The target was a Nudix hydrolase domain-containing protein from Caudoviricetes.

Target sequence: MMINVSLSAKLPHEKKPRKQSGVIPYRKKKDGTIELLLIRTTHAGNWGLPKGGVEPGMTPLDSALKEAMEEAGVLGKPKDFVDIMRYVKGKTGREQHVEWFIMKVKTMLTEYDEALTRERKWFKSDKALRKLDKKLRPIVEQALDIIDSYGV

Starting nanobody, numbered sequentially along the chain: QVQLQESGGGLVQAGDSLRLSCTTSGSTFSISQMGWFRQAPGEEREFGASITRSGITYYADSVKGRFTISRDNAKNTVYLQMNSLKAEDTAVYYCAAQVLDEEDPGDNTIYWGQGTQVTVSS

A model of the two together, with the target as the first chain:
Amino acid sequence: MMINVSLSAKLPHEKKPRKQSGVIPYRKKKDGTIELLLIRTTHAGNWGLPKGGVEPGMTPLDSALKEAMEEAGVLGKPKDFVDIMRYVKGKTGREQHVEWFIMKVKTMLTEYDEALTRERKWFKSDKALRKLDKKLRPIVEQALDIIDSYGV
Amino acid sequence: QVQLQESGGGLVQAGDSLRLSCTTSGSTFSISQMGWFRQAPGEEREFGASITRSGITYYADSVKGRFTISRDNAKNTVYLQMNSLKAEDTAVYYCAAQVLDEEDPGDNTIYWGQGTQVTVSS
Repeated sequence: MMINVSLSAKLPHEKKPRKQSGVIPYRKKKDGTIELLLIRTTHAGNWGLPKGGVEPGMTPLDSALKEAMEEAGVLGKPKDFVDIMRYVKGKTGREQHVEWFIMKVKTMLTEYDEALTRERKWFKSDKALRKLDKKLRPIVEQALDIIDSYGV
Repeated sequence: QVQLQESGGGLVQAGDSLRLSCTTSGSTFSISQMGWFRQAPGEEREFGASITRSGITYYADSVKGRFTISRDNAKNTVYLQMNSLKAEDTAVYYCAAQVLDEEDPGDNTIYWGQGTQVTVSS
């Protein structure tokens, strides 16, 4: 299901959408509980997910895994693609397309690039939805439905 | 419970050098990375430099080549050597520490010092 954040405002010059990708990092506890790893900047206070621009010559998945390592210090097994989230960035007016992938976390690094600029924390799935930036809730709800299907 | 205390701020002339210190106390064995941020009036706090427990350093482009971060583990202290200071470097400088949760080391918390003022006059 495509998620449209907004109808685009008219732009003076239409630029190609900026392509981004990110991951929804999860773990499954022995009792079956699903937890999501959220991150936030130390100033903004909003909880979000690792994402960034897709570099030329890199697949969206590889770029998302790189962002997971750099922003959240996590490595893991890529799982399903979830959907494309579309929105218009308010400051630039440029359309953003974010491809989201599920990632099962295997390793938590203690030293990584953005360790001081981003906090990271595990949340149970229902609490994660409440703490998360509201724009991300639909994509994370879709991801959780997919994750629930893994453990039949 | 980590406490951070900055020192070494002050008023200097453009082109001068200044060395900031940040001493940590409390449960310091869980600190995985330390660094410096700065905030000018009306601006957001921005990253300056950081150093990991293993000694890897990171720098913002705006300070690269002028600032050097280092640490003395025996004294639980991190230093920021600031050379060739410019008026644009005027800010409150904050020390920060990433502390890993003892029970779930995947969780971390960022602790902040109270800040020290650096003023660079032209």

All structures and binding outcomes here were computed, and no affinity measurement backs them.

The first trial, S32T/N108T, was strongly favored by the calculation. In the binder's CDR1, S32 had only grazed target T110 and E111, whereas threonine, with its extra methyl, packed against T110. In CDR3, T108 gave up the asparagine's hydrogen bond to target Y112, but kept the bonds to the R120 backbone and added packing there. A β-branched residue may suit this strand-like pairing, although either edit could have supplied the gain. Both were carried forward.

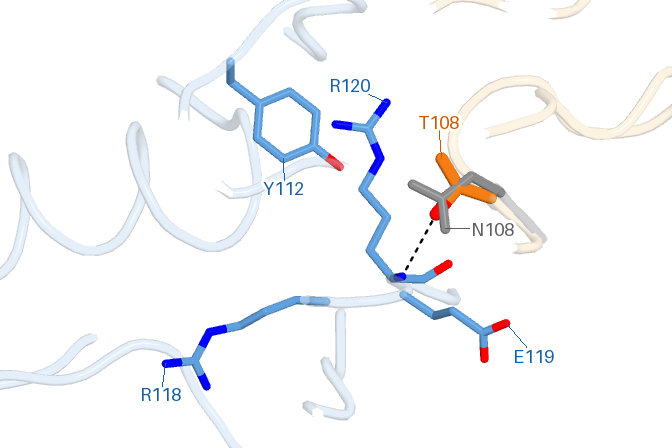
N108T beside target Y112, R118, E119 and R120, with the old side chain in gray, the new one in orange and target residues in blue. Dashes in these pictures mark polar contacts in a single prediction; only those that persist from model to model count as bonds in the text.

A96P/D107N, both in CDR3, outperformed the incumbent in silico and replaced it. Proline turned a glancing contact with target L116 into real packing. N107, like the aspartate, lay against target K121 and hydrogen-bonded to the W122 backbone, so these contacts did not require a negative charge. Binder I110 spread onto target T117 and R118, and binder R45 met H43, while binder Q33, F47 and Y58 each lost a contact. Better cover of L116 was a plausible, but unisolated, source of the gain.

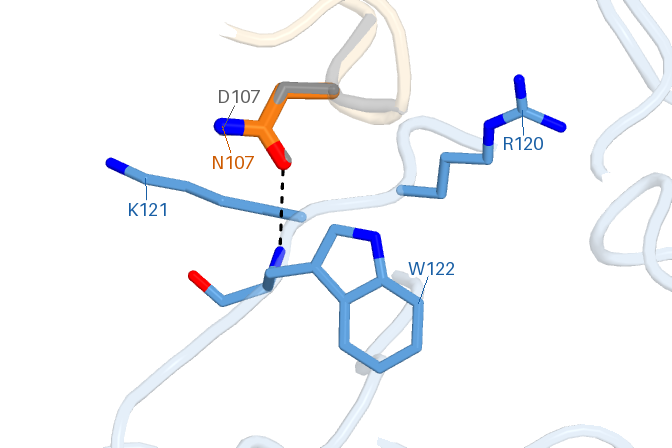
D107N with target R120, K121 and W122.

M34K/T108V was expected to be a much weaker binder. CDR1 position 34 remained marginal to target L116, but it usually points into the nanobody core, where lysine would be costly. Valine kept the threonine's shape without its hydroxyl and lost one hydrogen bond to the target R120 backbone. Binder I110 also withdrew from target T42, T117 and R118. Both edits were dropped.

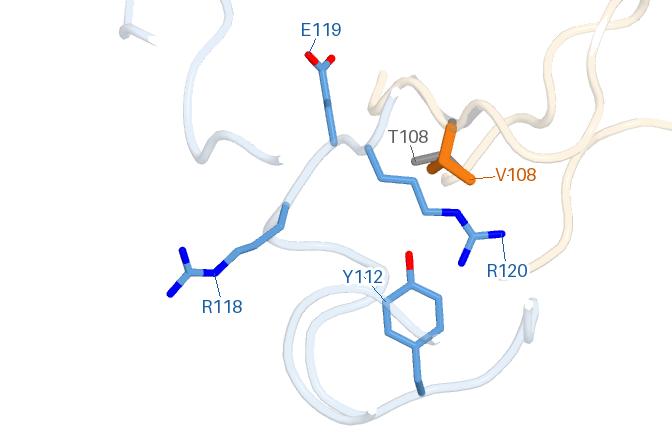
T108V among target Y112, R118, E119 and R120.

For P105R/I110M in CDR3, the predicted effect was large and negative. R105 gained a backbone hydrogen bond to target R120, which proline had hardly reached. M110, however, lost the isoleucine's packing on target T117 and R118 and its backbone bond to E119. A flexible, unbranched side chain probably held this stretch less well.

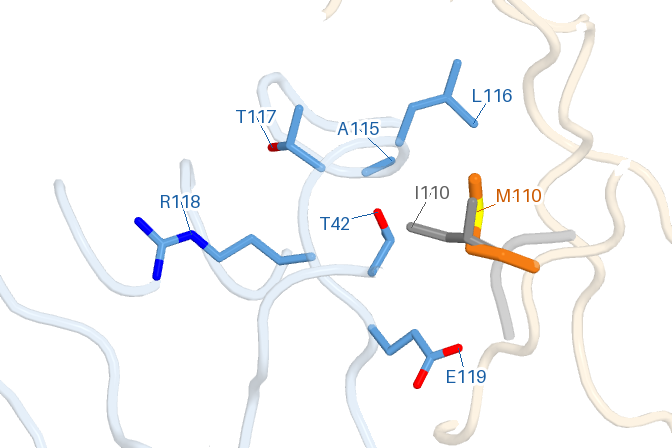
I110M against target T42 and A115 through E119.

G106L/I110V also underperformed in silico. L106 kept the glycine's backbone bond to target R120 and added packing on M108. Valine preserved the bond to target E119 but, one carbon shorter than isoleucine, no longer reached T117 or R118. That lost reach, or the cost of replacing a loop glycine, may have outweighed the new contact.

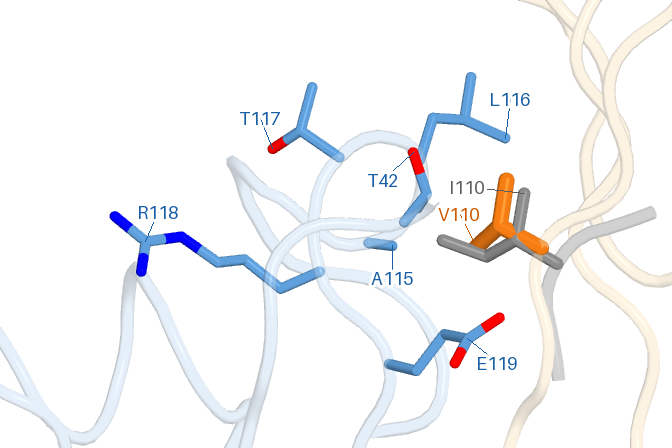
I110V with target T42 and A115 through E119.

The calculation disfavored S54G/N107E. In CDR2, glycine removed the serine's hydrogen bond to target E111 and left no stable contact. E107 retained the interactions with target K121 and the W122 backbone and added packing on W122, but formed no salt bridge. Binder I110 lost target T117 and R118, and binder R45 lost H43.

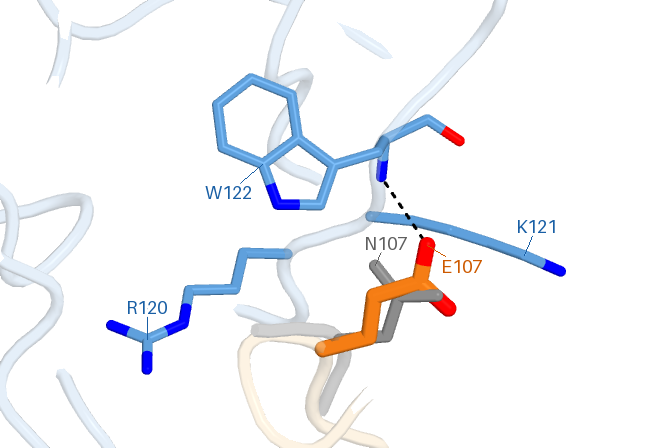
N107E next to target R120, K121 and W122.

I56L/N107R fell far behind the incumbent in silico. CDR2 position 56 only brushed target E111 with either side chain. R107 lost both the packing on target K121 and the bond to the W122 backbone, and placed its positive charge near the lysine's. Repulsion on this basic strand was the likeliest explanation.

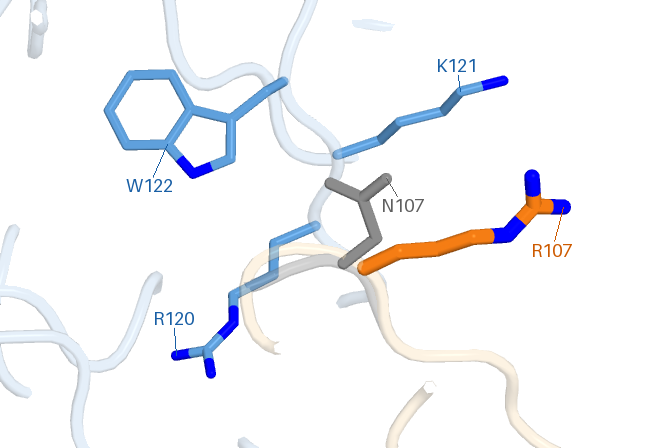
N107R alongside target R120, K121 and W122.

N107S/I110L was expected to bind more weakly. Serine reproduced the asparagine's contacts with target K121 and W122. Leucine kept those with target L116 through E119 but lost T42, perhaps because its branch sits one carbon farther out. The contact of binder R45 with target H43 also went, as did the bond from binder Q98 to the A115 backbone.

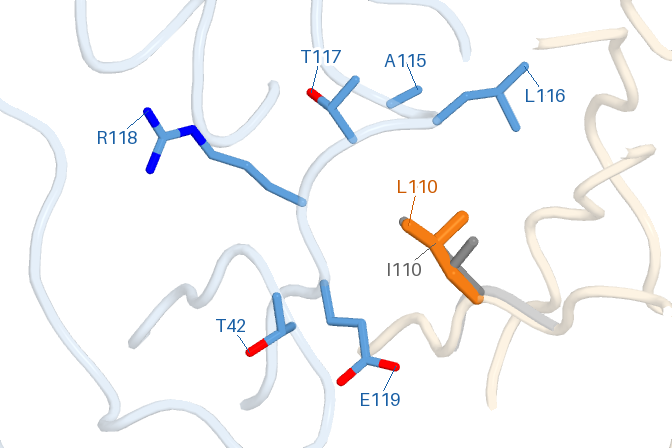
I110L beside target T42 and A115 through E119.

P96L/I110L was heavily disfavored by the calculation. Leucine at 96 still packed on target L116, but gave up proline's backbone restraint. This time L110 held target T42 and lost T117 and R118. In neither setting did leucine match the full reach of isoleucine, and the incumbent stood.

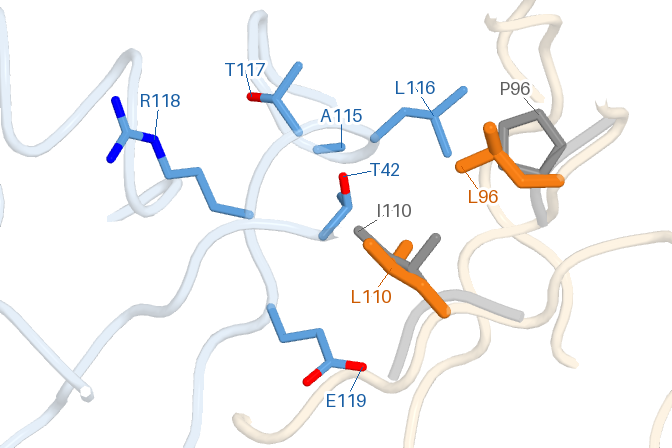
P96L and I110L with target T42 and A115 through E119.

The predicted effect of Q98N/P105I, both in CDR3, was positive, and this design became the incumbent. The shorter N98 still packed on target A115 but lost the hydrogen bonds to Y112 and the A115 backbone. I105 packed on target M108 and made a backbone bond to R120; unlike proline, it had an amide hydrogen to offer. Binder L100 now packed on target T110, binder T32 bonded to the T110 backbone, and the backbone of binder R53 bonded to E111. The gain may have come from this broader resettling as much as from either side chain.

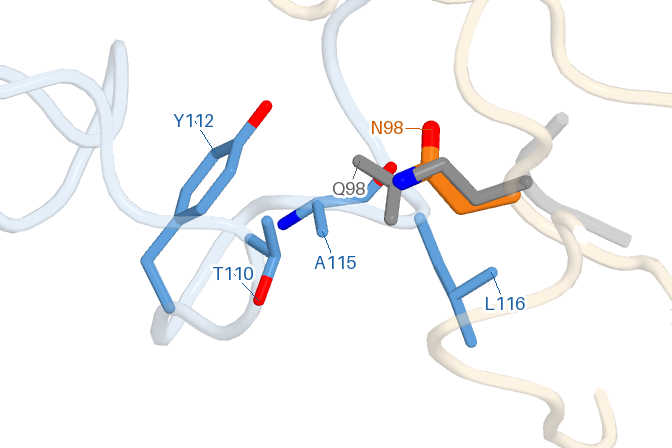
Q98N near target T110, Y112, A115 and L116.

D104E/I105P left the prediction essentially unchanged, and the incumbent stayed. Glutamate kept the CDR3 salt bridge to target R27 and added packing on W122, while the restored proline surrendered the contacts with M108 and R120. The two effects may have cancelled, or both may have been small.

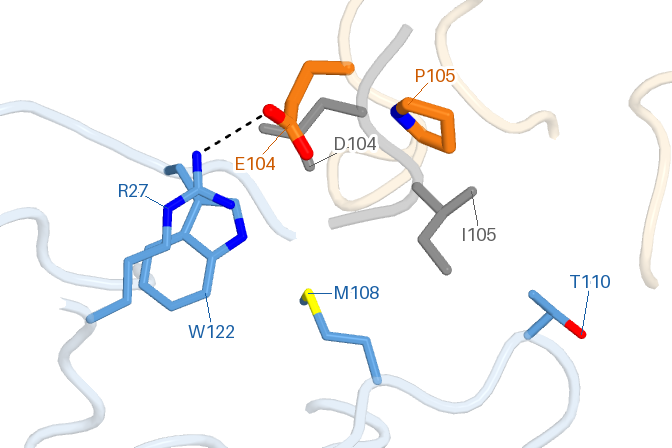
D104E and I105P with target R27, M108, T110 and W122.

G35R/I105V underperformed badly in silico. The complex could not be modelled with confidence, so no new contacts could be read. Binder G35 had sat at the end of CDR1, just within reach of target L116, and an arginine there may simply have had no room. The valine's share remained unknown.

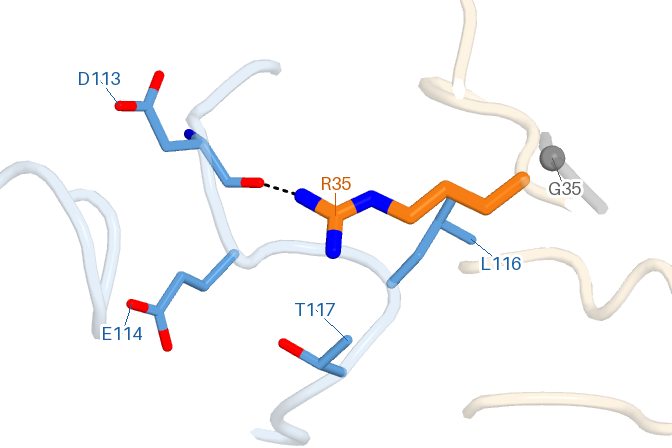
G35R near target D113, E114, L116 and T117.

L100T/G106D, both in CDR3, was expected to be a weaker binder. The smaller, polar T100 lost the leucine's packing on target T110. D106 gained a salt bridge with target R27 and packing on M108, but neighboring binder I105 lost its hold on M108 and R120. As with leucine at 106, extra contacts brought no net benefit, which suggested that the loop might need glycine's flexibility.

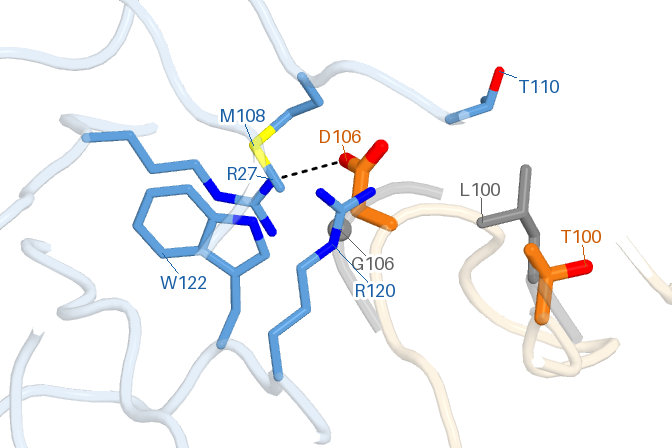
L100T and G106D among target R27, M108, T110, R120 and W122.

For S50L/N107S, the predicted effect was strongly negative. L50 in CDR2 packed on target L116, which serine had only skimmed, and S107 again kept the contacts with K121 and W122. Binder I105 exchanged its contacts with target M108 and R120 for a backbone bond to R27, and binder Q33 engaged E111 and Y112. Crowding around L116 was possible, but the contacts did not explain so large a drop.

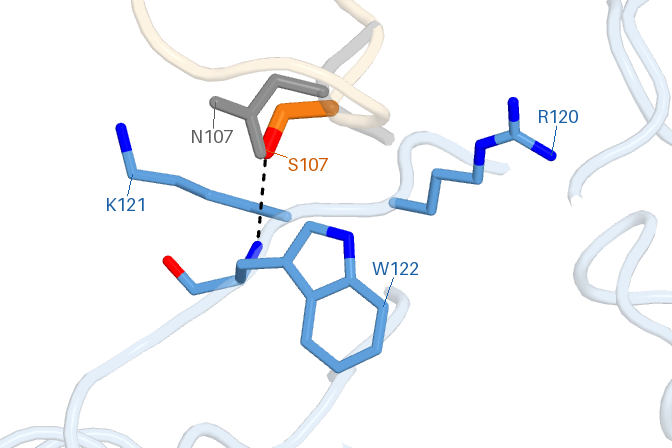
N107S beside target R120, K121 and W122.

A97M/D104I was disfavored by the calculation. At CDR3 position 97, methionine reached target L116 no better than alanine had. I104 abolished the salt bridge with target R27 and found nothing in its place. Binder T52 and S54 also lost their hydrogen bonds to target E111, and new contacts from binder Q33 and N98 apparently did not compensate.

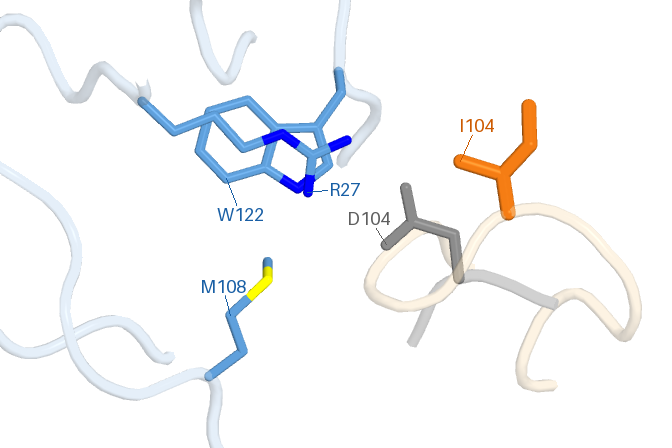
D104I with target R27, M108 and W122.

The best design overall came from the tenth trial. It carried S32T/A96P/Q98N/P105I/D107N/N108T, had a confidently modelled interface, and was expected to be a much stronger binder than the starting nanobody.

Final sequence: QVQLQESGGGLVQAGDSLRLSCTTSGSTFSITQMGWFRQAPGEEREFGASITRSGITYYADSVKGRFTISRDNAKNTVYLQMNSLKAEDTAVYYCPANVLDEEDIGNTTIYWGQGTQVTVSS

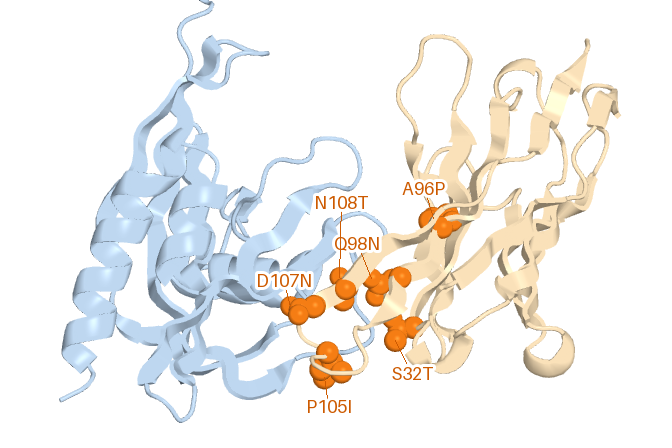
The final complex, with the target in pale blue, the binder in pale orange and side chains that differ from the start as orange spheres.

Since edits always came in pairs, preferences at single positions remained inferences. The predictions favored a CDR3 that paired with the target's E119 to W122 strand, using glycine at binder 106, asparagine at 107 and threonine at 108. Beside it they favored isoleucine at 110, spanning target T42 and L116 through E119; every design that replaced it fared worse. Target L116 was best covered by binder Q33, F37 and a compact proline at 96, with small residues left at 35 and 50.

Around that center, the predictions favored an acidic side chain at binder 104 for target R27, threonine at 32 and leucine at 100 against T110, and the hydroxyls of T52 and S54 for E111. Isoleucine at 105 fitted against target M108, although proline was tolerated alongside E104. They argued against positive charge at 107 beside target K121, against bulky or charged residues at 34, 35 and 50, and against adding a contact at the expense of those already holding the loop.